# Refining a nanobody against a PqqD family protein

The target is a PqqD family protein from Bacillota, and the binder is a nanobody.

Target sequence: MAIPFIMMSLDKPRKLRFGMGAMVEFEQLTGIKLMELNDEMSMDVCSKLLWIMLKQEDKELTLEKTCELIDEYAESITEVITAITKAIEAAFQKETNHPNVKPLKK

Starting nanobody: EVQLVESGGGLVQAGESLRLSCAASGSFLFILSMGWYRQPPGKQREGVAAIDIDGDIYYAESVKGRFAISKANAKNTVYLQMNSLRPEDTAVYYCKVLRLGRDYWGQGTQVTVSS

A model of the two together, with the target as the first chain:
């Protein structure tokens, strides 16, 4: 099955995906394992993570352009962190339901 | 990473209220949701209430209208206000945090509601 995407509004609606290939690319690029991310994550790491997620749908996207998109279109760094968080969770969602646990309703 | 400590459980009479607290410590970036689960005697653990990263709130149907979840972000604390308690609400209540695809659980706090 394809890894789910999440939507983020930047210059246009863009899809974020974080499949195995993207996870490997992130670790190779930064030397940081995903599970080692913490509250002291640098903006360099944050921007690279978003870039890797975006380039799954836009292969020509550069890190420099990604930073420009953040500066111009993101309402806050919190919006970027939220989008990254959702994309990471989407990649892991297949394992989050406990047997016999009913989904909570809105 | 993330450590969770629940408090506020106890023994109460049906119709009374309790407020549970869950204090979180450690790393807080990338938390997708925080919430409460419970395990009644001899039964499997079940979801009670949750707040997600967008601030959307979810309740199990059996507690909707009686329980209220809230979060104090400055304290990294989530609360469960439990009103109009019933004997069937008797359970060990667990705080849960979902972070980076992992579930983190507290040790649980006992709530006992007598008739």
């Amino acid at each position: 099955m394809a890894i789910p995407f999440i939507m983020m509004s930047l210059d246009k609606p863009r899809k974020l995906r974080f499949g195995m290939g993207a996870m490997v690319e992130f670790e190779q690029l930064t030397g940081i394992k995903l599970m080692e991310l913490n509250d002291e994550m640098s903006m360099d790491v944050c921007s690279k993570l978003l870039w890797i997620m975006l380039k799954q749908e836009d292969k020509e996207l550069t890190l420099e352009k990604t930073c420009e998109l953040i500066d111009e279109y993101a309402e806050s760094i919190t919006e970027v962190i939220t989008a990254i968080t959702k994309a990471i969770e989407a990649a892991f969602q297949k394992e989050t339901n406990h047997p016999n646990v009913k989904p909570l309703k809105k | 990473e993330v450590q969770l400590v629940e408090s506020g459980g106890g023994l109460v009479q049906a119709g009374e209220s309790l407020r549970l607290s869950c204090a979180a410590s450690g790393s807080f970036l990338f938390i997708l949701s925080m919430g409460w689960y419970r395990q009644p005697p001899g039964k499997q653990r079940e979801g009670v209430a949750a707040i997600d990263i967008d601030g959307d709130i979810y309740y199990a149907e059996s507690v909707k209208g009686r329980f209220a979840i809230s979060k104090a972000n400055a304290k990294n604390t989530v609360y469960l206000q439990m009103n109009s308690l019933r004997p069937e609400d008797t359970a060990v209540y667990y705080c849960k945090v979902l972070r980076l695809g992992r579930d983190y659980w507290g040790q649980g706090t006992q709530v006992t509601v007598s008739s």

Every structure and binding outcome below was computed from predicted interfaces; nothing has been measured.

## CDR1 beside the target's 37–39 loop

The starting nanobody served as the first template. In its CDR1, F28 made a backbone hydrogen bond to the target's D39. The first substitution was F28K. Against the target, the F28K variant was predicted to perform worse than the template, which stayed in place. K28 now made its backbone hydrogen bond to N38 and lay against N38 and D39. Its neighbours paid for this: L29 lost its bond to D39, and F30 lost contact with L37. Lysine's positive charge should suit D39, so the likelier cause is the disturbance around it.

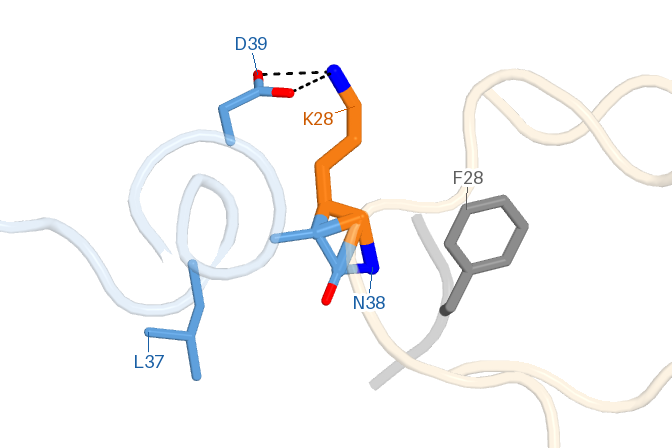
F28K beside target residues L37, N38 and D39, with the old side chain in gray, the new one in orange, the target's residues in blue and the old binder laid onto the new pose. In every panel, a dashed line is a polar contact in that particular model; only those that persist from model to model count as bonds in the text.

The next variant combined L29K, L32W and L100Q. In the template, L29 contacted D39, L32 lay against T85 and E89, and L100 in CDR3 sat on the target's M35 and I88. As a variant of the template, L29K + L32W + L100Q was predicted to be a far weaker binder, and it was not carried forward. The model gave no reliable placement, so its new contacts cannot be read. Polar glutamine probably suits the greasy M35 and I88 poorly, but the three changes cannot be separated.

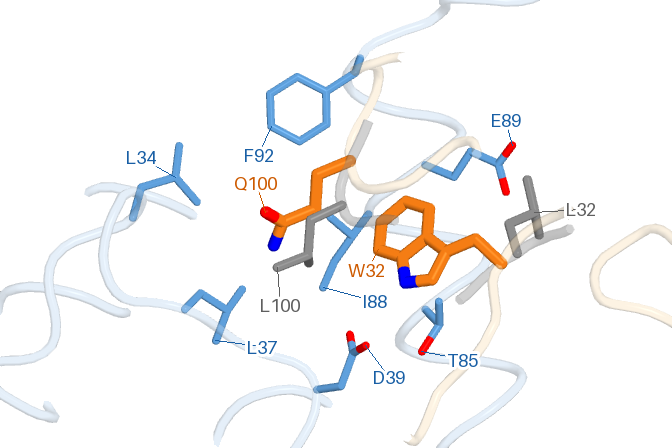
L32W and L100Q, with target residues L34, L37, D39, T85, I88, E89 and F92.

S27D, R99L and D103E came next. S27 made only light contact with N38 and D39, and D103 only light contact with H98. R99 did more, its side chain hydrogen-bonding to the backbone of the target's L37. The S27D + R99L + D103E variant's grip on the target was predicted to be much looser than before, so the template stood. Again the pose was unreliable. One likely factor is that leucine's side chain cannot form the hydrogen bond that arginine made.

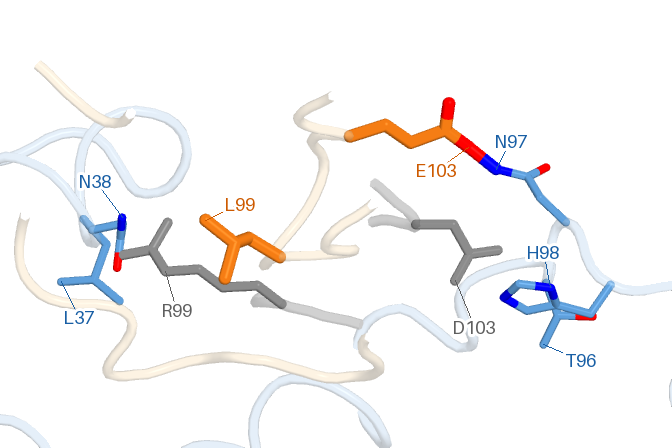
R99L and D103E, with target residues L37, N38, T96, N97 and H98.

## CDR2 and CDR3 across the helices

I57V, L98H and L100V were then tried together. I57 grazed K106, L98 rested on E89, and L100 covered M35 and I88. Against the target, the I57V + L98H + L100V variant was predicted to perform worse than the template, which was kept. No dependable pose emerged. Valine is smaller than leucine and may have filled the space by M35 and I88 less well, though the other two changes could also have contributed.

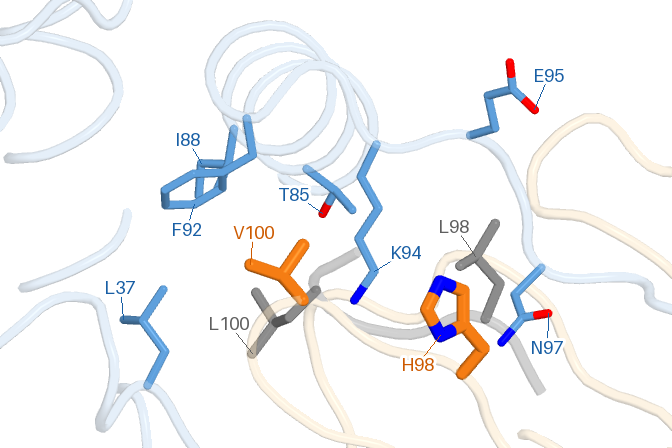
L98H and L100V, with target residues L37, T85, I88, F92, K94, E95 and N97.

The following variant carried F28M, Y58G and L100T. F28 supplied its backbone bond to D39, Y58 in CDR2 spread over L104, K105 and K106, and L100 again met M35 and I88. As a variant of the template, F28M + Y58G + L100T was predicted to be a far weaker binder, and it was set aside. The modelled placement was too uncertain to interpret. Glycine has no side chain to replace tyrosine's broad contact, which may be part of the loss.

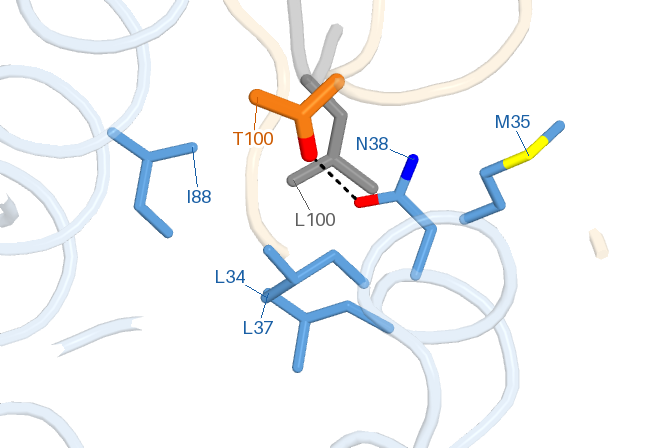
L100T, with target residues L34, M35, L37, N38 and I88.

F30L, D54Y and Y58D formed the next set. F30 sat among L37, M41, I81, I84 and T85, D54 formed a salt bridge with the target's K86, and Y58 covered L104, K105 and K106. The F30L + D54Y + Y58D variant's grip on the target was predicted to be much looser than before, leaving the template unchanged. With no trustworthy pose, the blame cannot be divided, but tyrosine at 54 carries no charge to pair with K86.

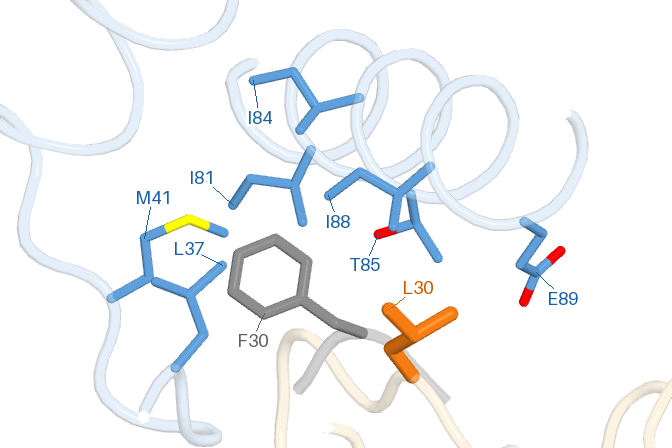
F30L, with target residues L37, M41, I81, I84, T85, I88 and E89.

Y59E was paired with D103Q. Y59 made a backbone-to-backbone hydrogen bond with K105, while D103 lightly touched H98. Against the target, the Y59E + D103Q variant was predicted to perform on par with the template, which was retained. E59's backbone bond moved to K102, and Q103 gained a hydrogen bond to E95. Exchanging one set of contacts for another is consistent with a level result.

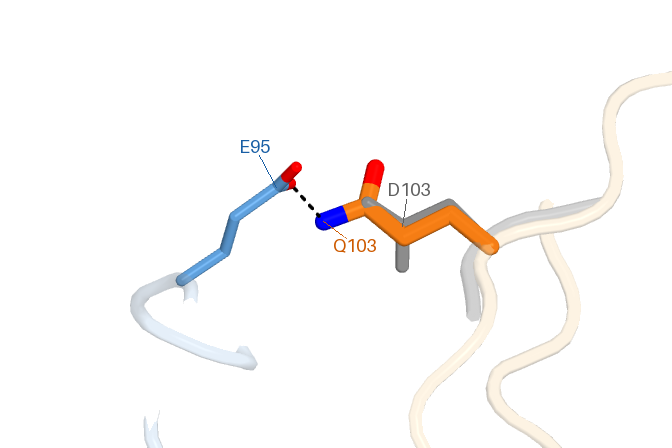
D103Q beside target residue E95, with the old binder laid onto the new pose.

## Positions 32, 53, 54 and 58

The next pair was L32I and Y58T. L32 contacted T85 and E89, and Y58 contacted L104, K105 and K106. As a variant of the template, L32I + Y58T was predicted to be a stronger binder, and it became the new template. I32 added K86 to its contacts, while T58 kept only L104. The D56 salt bridge with K106 and Y59's backbone bond to K105 both disappeared, yet F30 reached I88 and Q44 reached K102. This mixture does not clearly explain the gain.

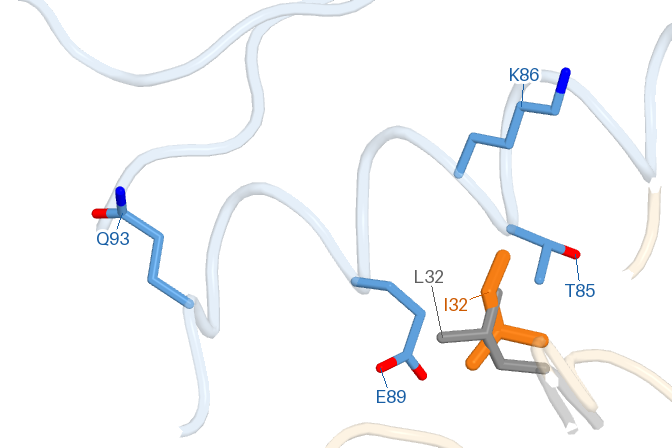
L32I, with target residues T85, K86, E89 and Q93.

From there, S27P, D54L and L98K were combined. S27 now lay against N38, D54 held its salt bridge with K86, and L98 touched E89 lightly. The S27P + D54L + L98K variant's grip on the target was predicted to be much looser than before, and the template remained. The pose could not be trusted. Leucine cannot keep the salt bridge to K86, a plausible cost, whereas lysine's charge should in principle suit E89.

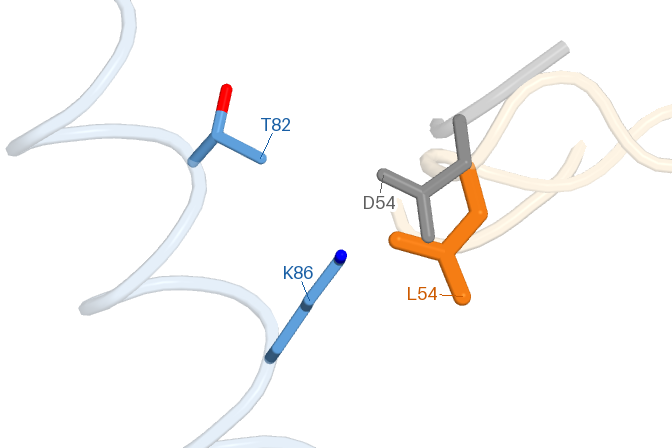
D54L beside target residues T82 and K86, with the variant laid onto the earlier design's pose.

I53V and T58N followed. I53 filled a patch formed by T82, T85 and K86, and T58 touched L104. Against the target, the I53V + T58N variant was predicted to perform far worse than the template, which was kept. V53 lost T85, N58 turned to V101, and the whole pose shifted, costing Y37 its contact with V101 and Q44 its contact with K102. Valine's smaller side chain may have contributed, but T58N could have as well.

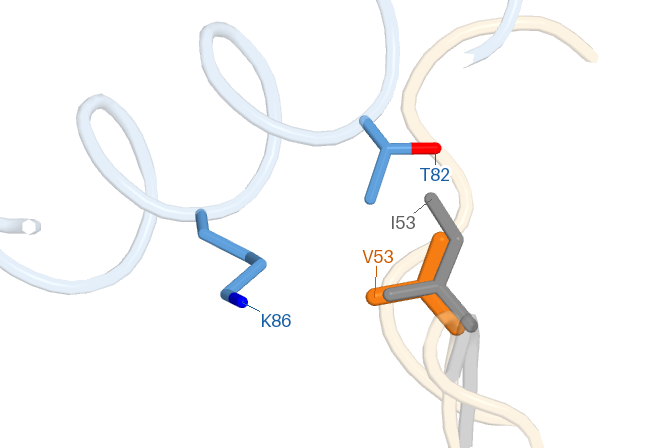
I53V beside target residues T82 and K86, with the old binder laid onto the new pose.

## The CDR3 tip near E89

S33E, L98I and L100M were introduced together. S33 had no steady contact with the target, L98 only brushed E89, and L100 covered M35 and I88. As a variant of the template, S33E + L98I + L100M was predicted to be a stronger binder, and it was carried forward. E33 still lacked a steady contact and I98 still only brushed E89, but M100 also reached L34. Methionine's longer apolar side chain may account for some of the gain.

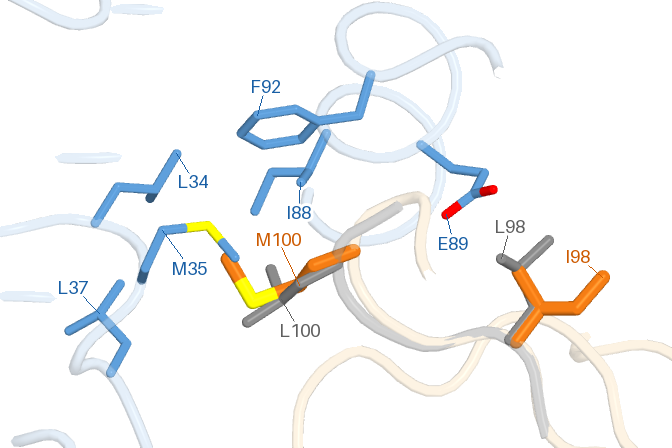
L98I and L100M, with target residues L34, M35, L37, I88, E89 and F92.

I98R was then tested alone, at the position just brushing E89. The I98R variant's grip on the target was predicted to be tighter than before, making it the new template. R98 formed a salt bridge with E89, and M100 gained F92, although F30 lost M41 and I53 lost K86. Placing a positive charge beside a negative one is the likely reason, and here no other substitution clouds the comparison.

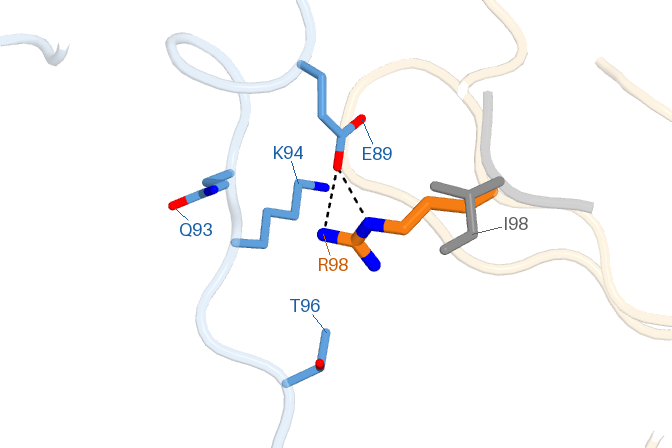
I98R, with target residues E89, Q93, K94 and T96.

The next set was M34T, T58Y and R98D. M34 had no steady target contact, T58 lay against K106, and R98 held its salt bridge with E89. Against the target, the M34T + T58Y + R98D variant was predicted to perform far worse than the template, which stood. Y58 still met K106, but D98 now placed like charge near E89, and G101 lost its backbone hydrogen bond to E89. Repulsion probably contributed, though the set does not isolate it.

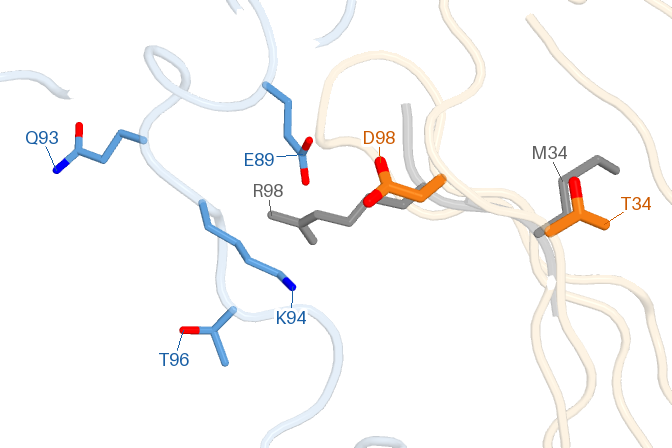
M34T and R98D, with target residues E89, Q93, K94 and T96.

## CDR1 and position 98

F28T, L29A and R102Q came next. F28 and L29 both made backbone hydrogen bonds to D39, L29 also lay against L37, N38 and M41, and R102 had no steady contact. As a variant of the template, F28T + L29A + R102Q was predicted to be a stronger binder, and it became the template. T28 and A29 each formed a backbone-to-backbone hydrogen bond with L37, and T28's side chain bonded to D39's backbone. Threonine's polar side chain makes that last bond possible, which may have helped.

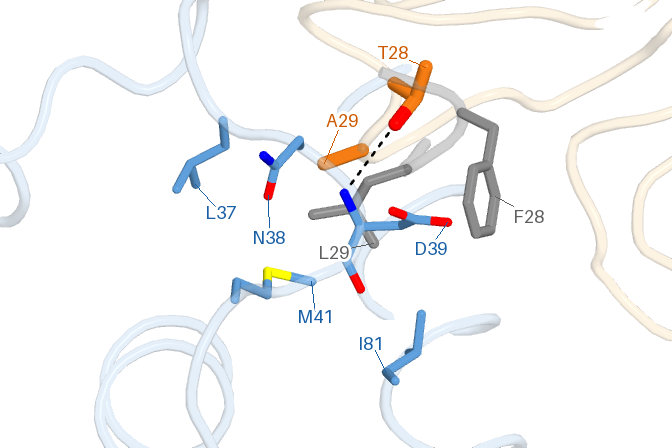
F28T and L29A, with target residues L37, N38, D39, M41 and I81.

S27R, F30Y and R99A were then combined. S27 met E36, F30 was buried among L34, L37, M41, L49, I84, T85 and I88, and R99's side chain hydrogen-bonded to the backbone of M35 and L37. The S27R + F30Y + R99A variant's grip on the target was predicted to be looser than before, so the template was kept. R27 bonded to M35's backbone, but Y30 kept only L37, M41 and I88, and A99 merely grazed E89. Tyrosine's added polarity may fit this largely apolar pocket poorly, while alanine cannot replace arginine's side-chain bonds.

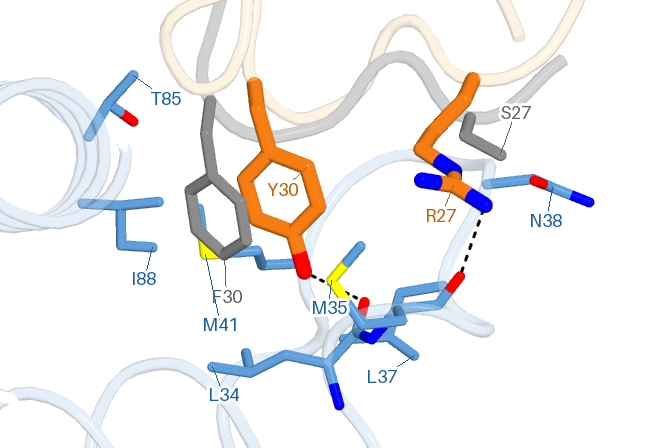
S27R and F30Y, with target residues L34, M35, L37, N38, M41, T85 and I88.

Lastly, R98W was tried alone. R98 held its salt bridge with E89 and hydrogen-bonded to T96 and to K94's backbone. Against the target, the R98W variant was predicted to perform worse than the template. W98 lay against E89 and hydrogen-bonded to it, but tryptophan has no positive charge, the likeliest reason for the loss.

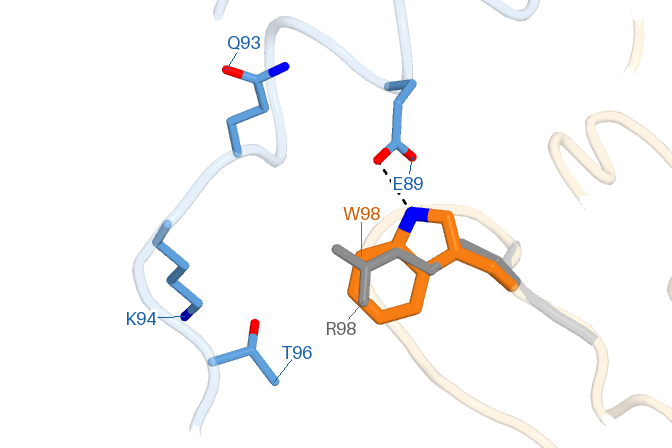
R98W, with target residues E89, Q93, K94 and T96.

The F28T + L29A + R102Q variant, with the substitutions it inherited, therefore finished as the best design, predicted to bind far better than the starting nanobody.

Final nanobody: EVQLVESGGGLVQAGESLRLSCAASGSTAFIIEMGWYRQPPGKQREGVAAIDIDGDITYAESVKGRFAISKANAKNTVYLQMNSLRPEDTAVYYCKVRRMGQDYWGQGTQVTVSS

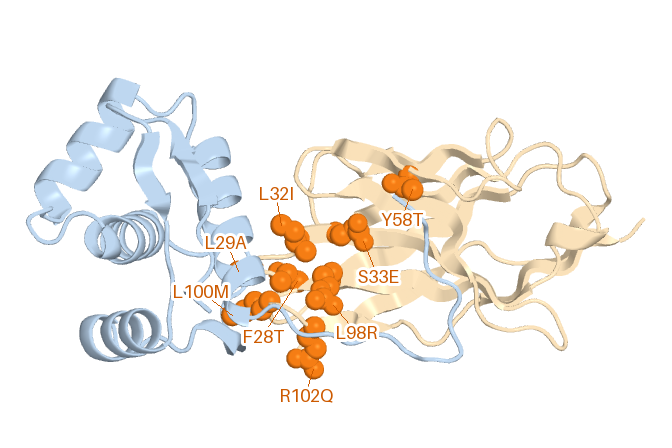
The whole final complex, with the target in pale blue, the binder in pale orange and the side chains that differ from the start as orange spheres.

## What this target wants from a binder

The predictions favor arginine at binder position 98, facing the target's E89. This is the best-supported lesson, since I98R and R98W were each tested alone; aspartate there also lost, in company.

Position 100 appears to want a long apolar side chain against L34, M35, I88 and F92. Methionine came with a gain, while glutamine, valine and threonine came with losses, always alongside other changes. Phenylalanine at 30 and isoleucine at 53 likewise look worth keeping for their apolar contacts, as does aspartate at 54 for K86 and arginine at 99 for the backbone of M35 and L37. Their replacements all lost, but never alone.

Near L37 and D39, threonine at 28 and alanine at 29 suited the final design together, whereas lysine at 28 lost on its own. Threonine at 58 is favored more tentatively. The main things to avoid are negative charge facing E89, lost charge facing K86, and polar or shortened side chains in the apolar pocket.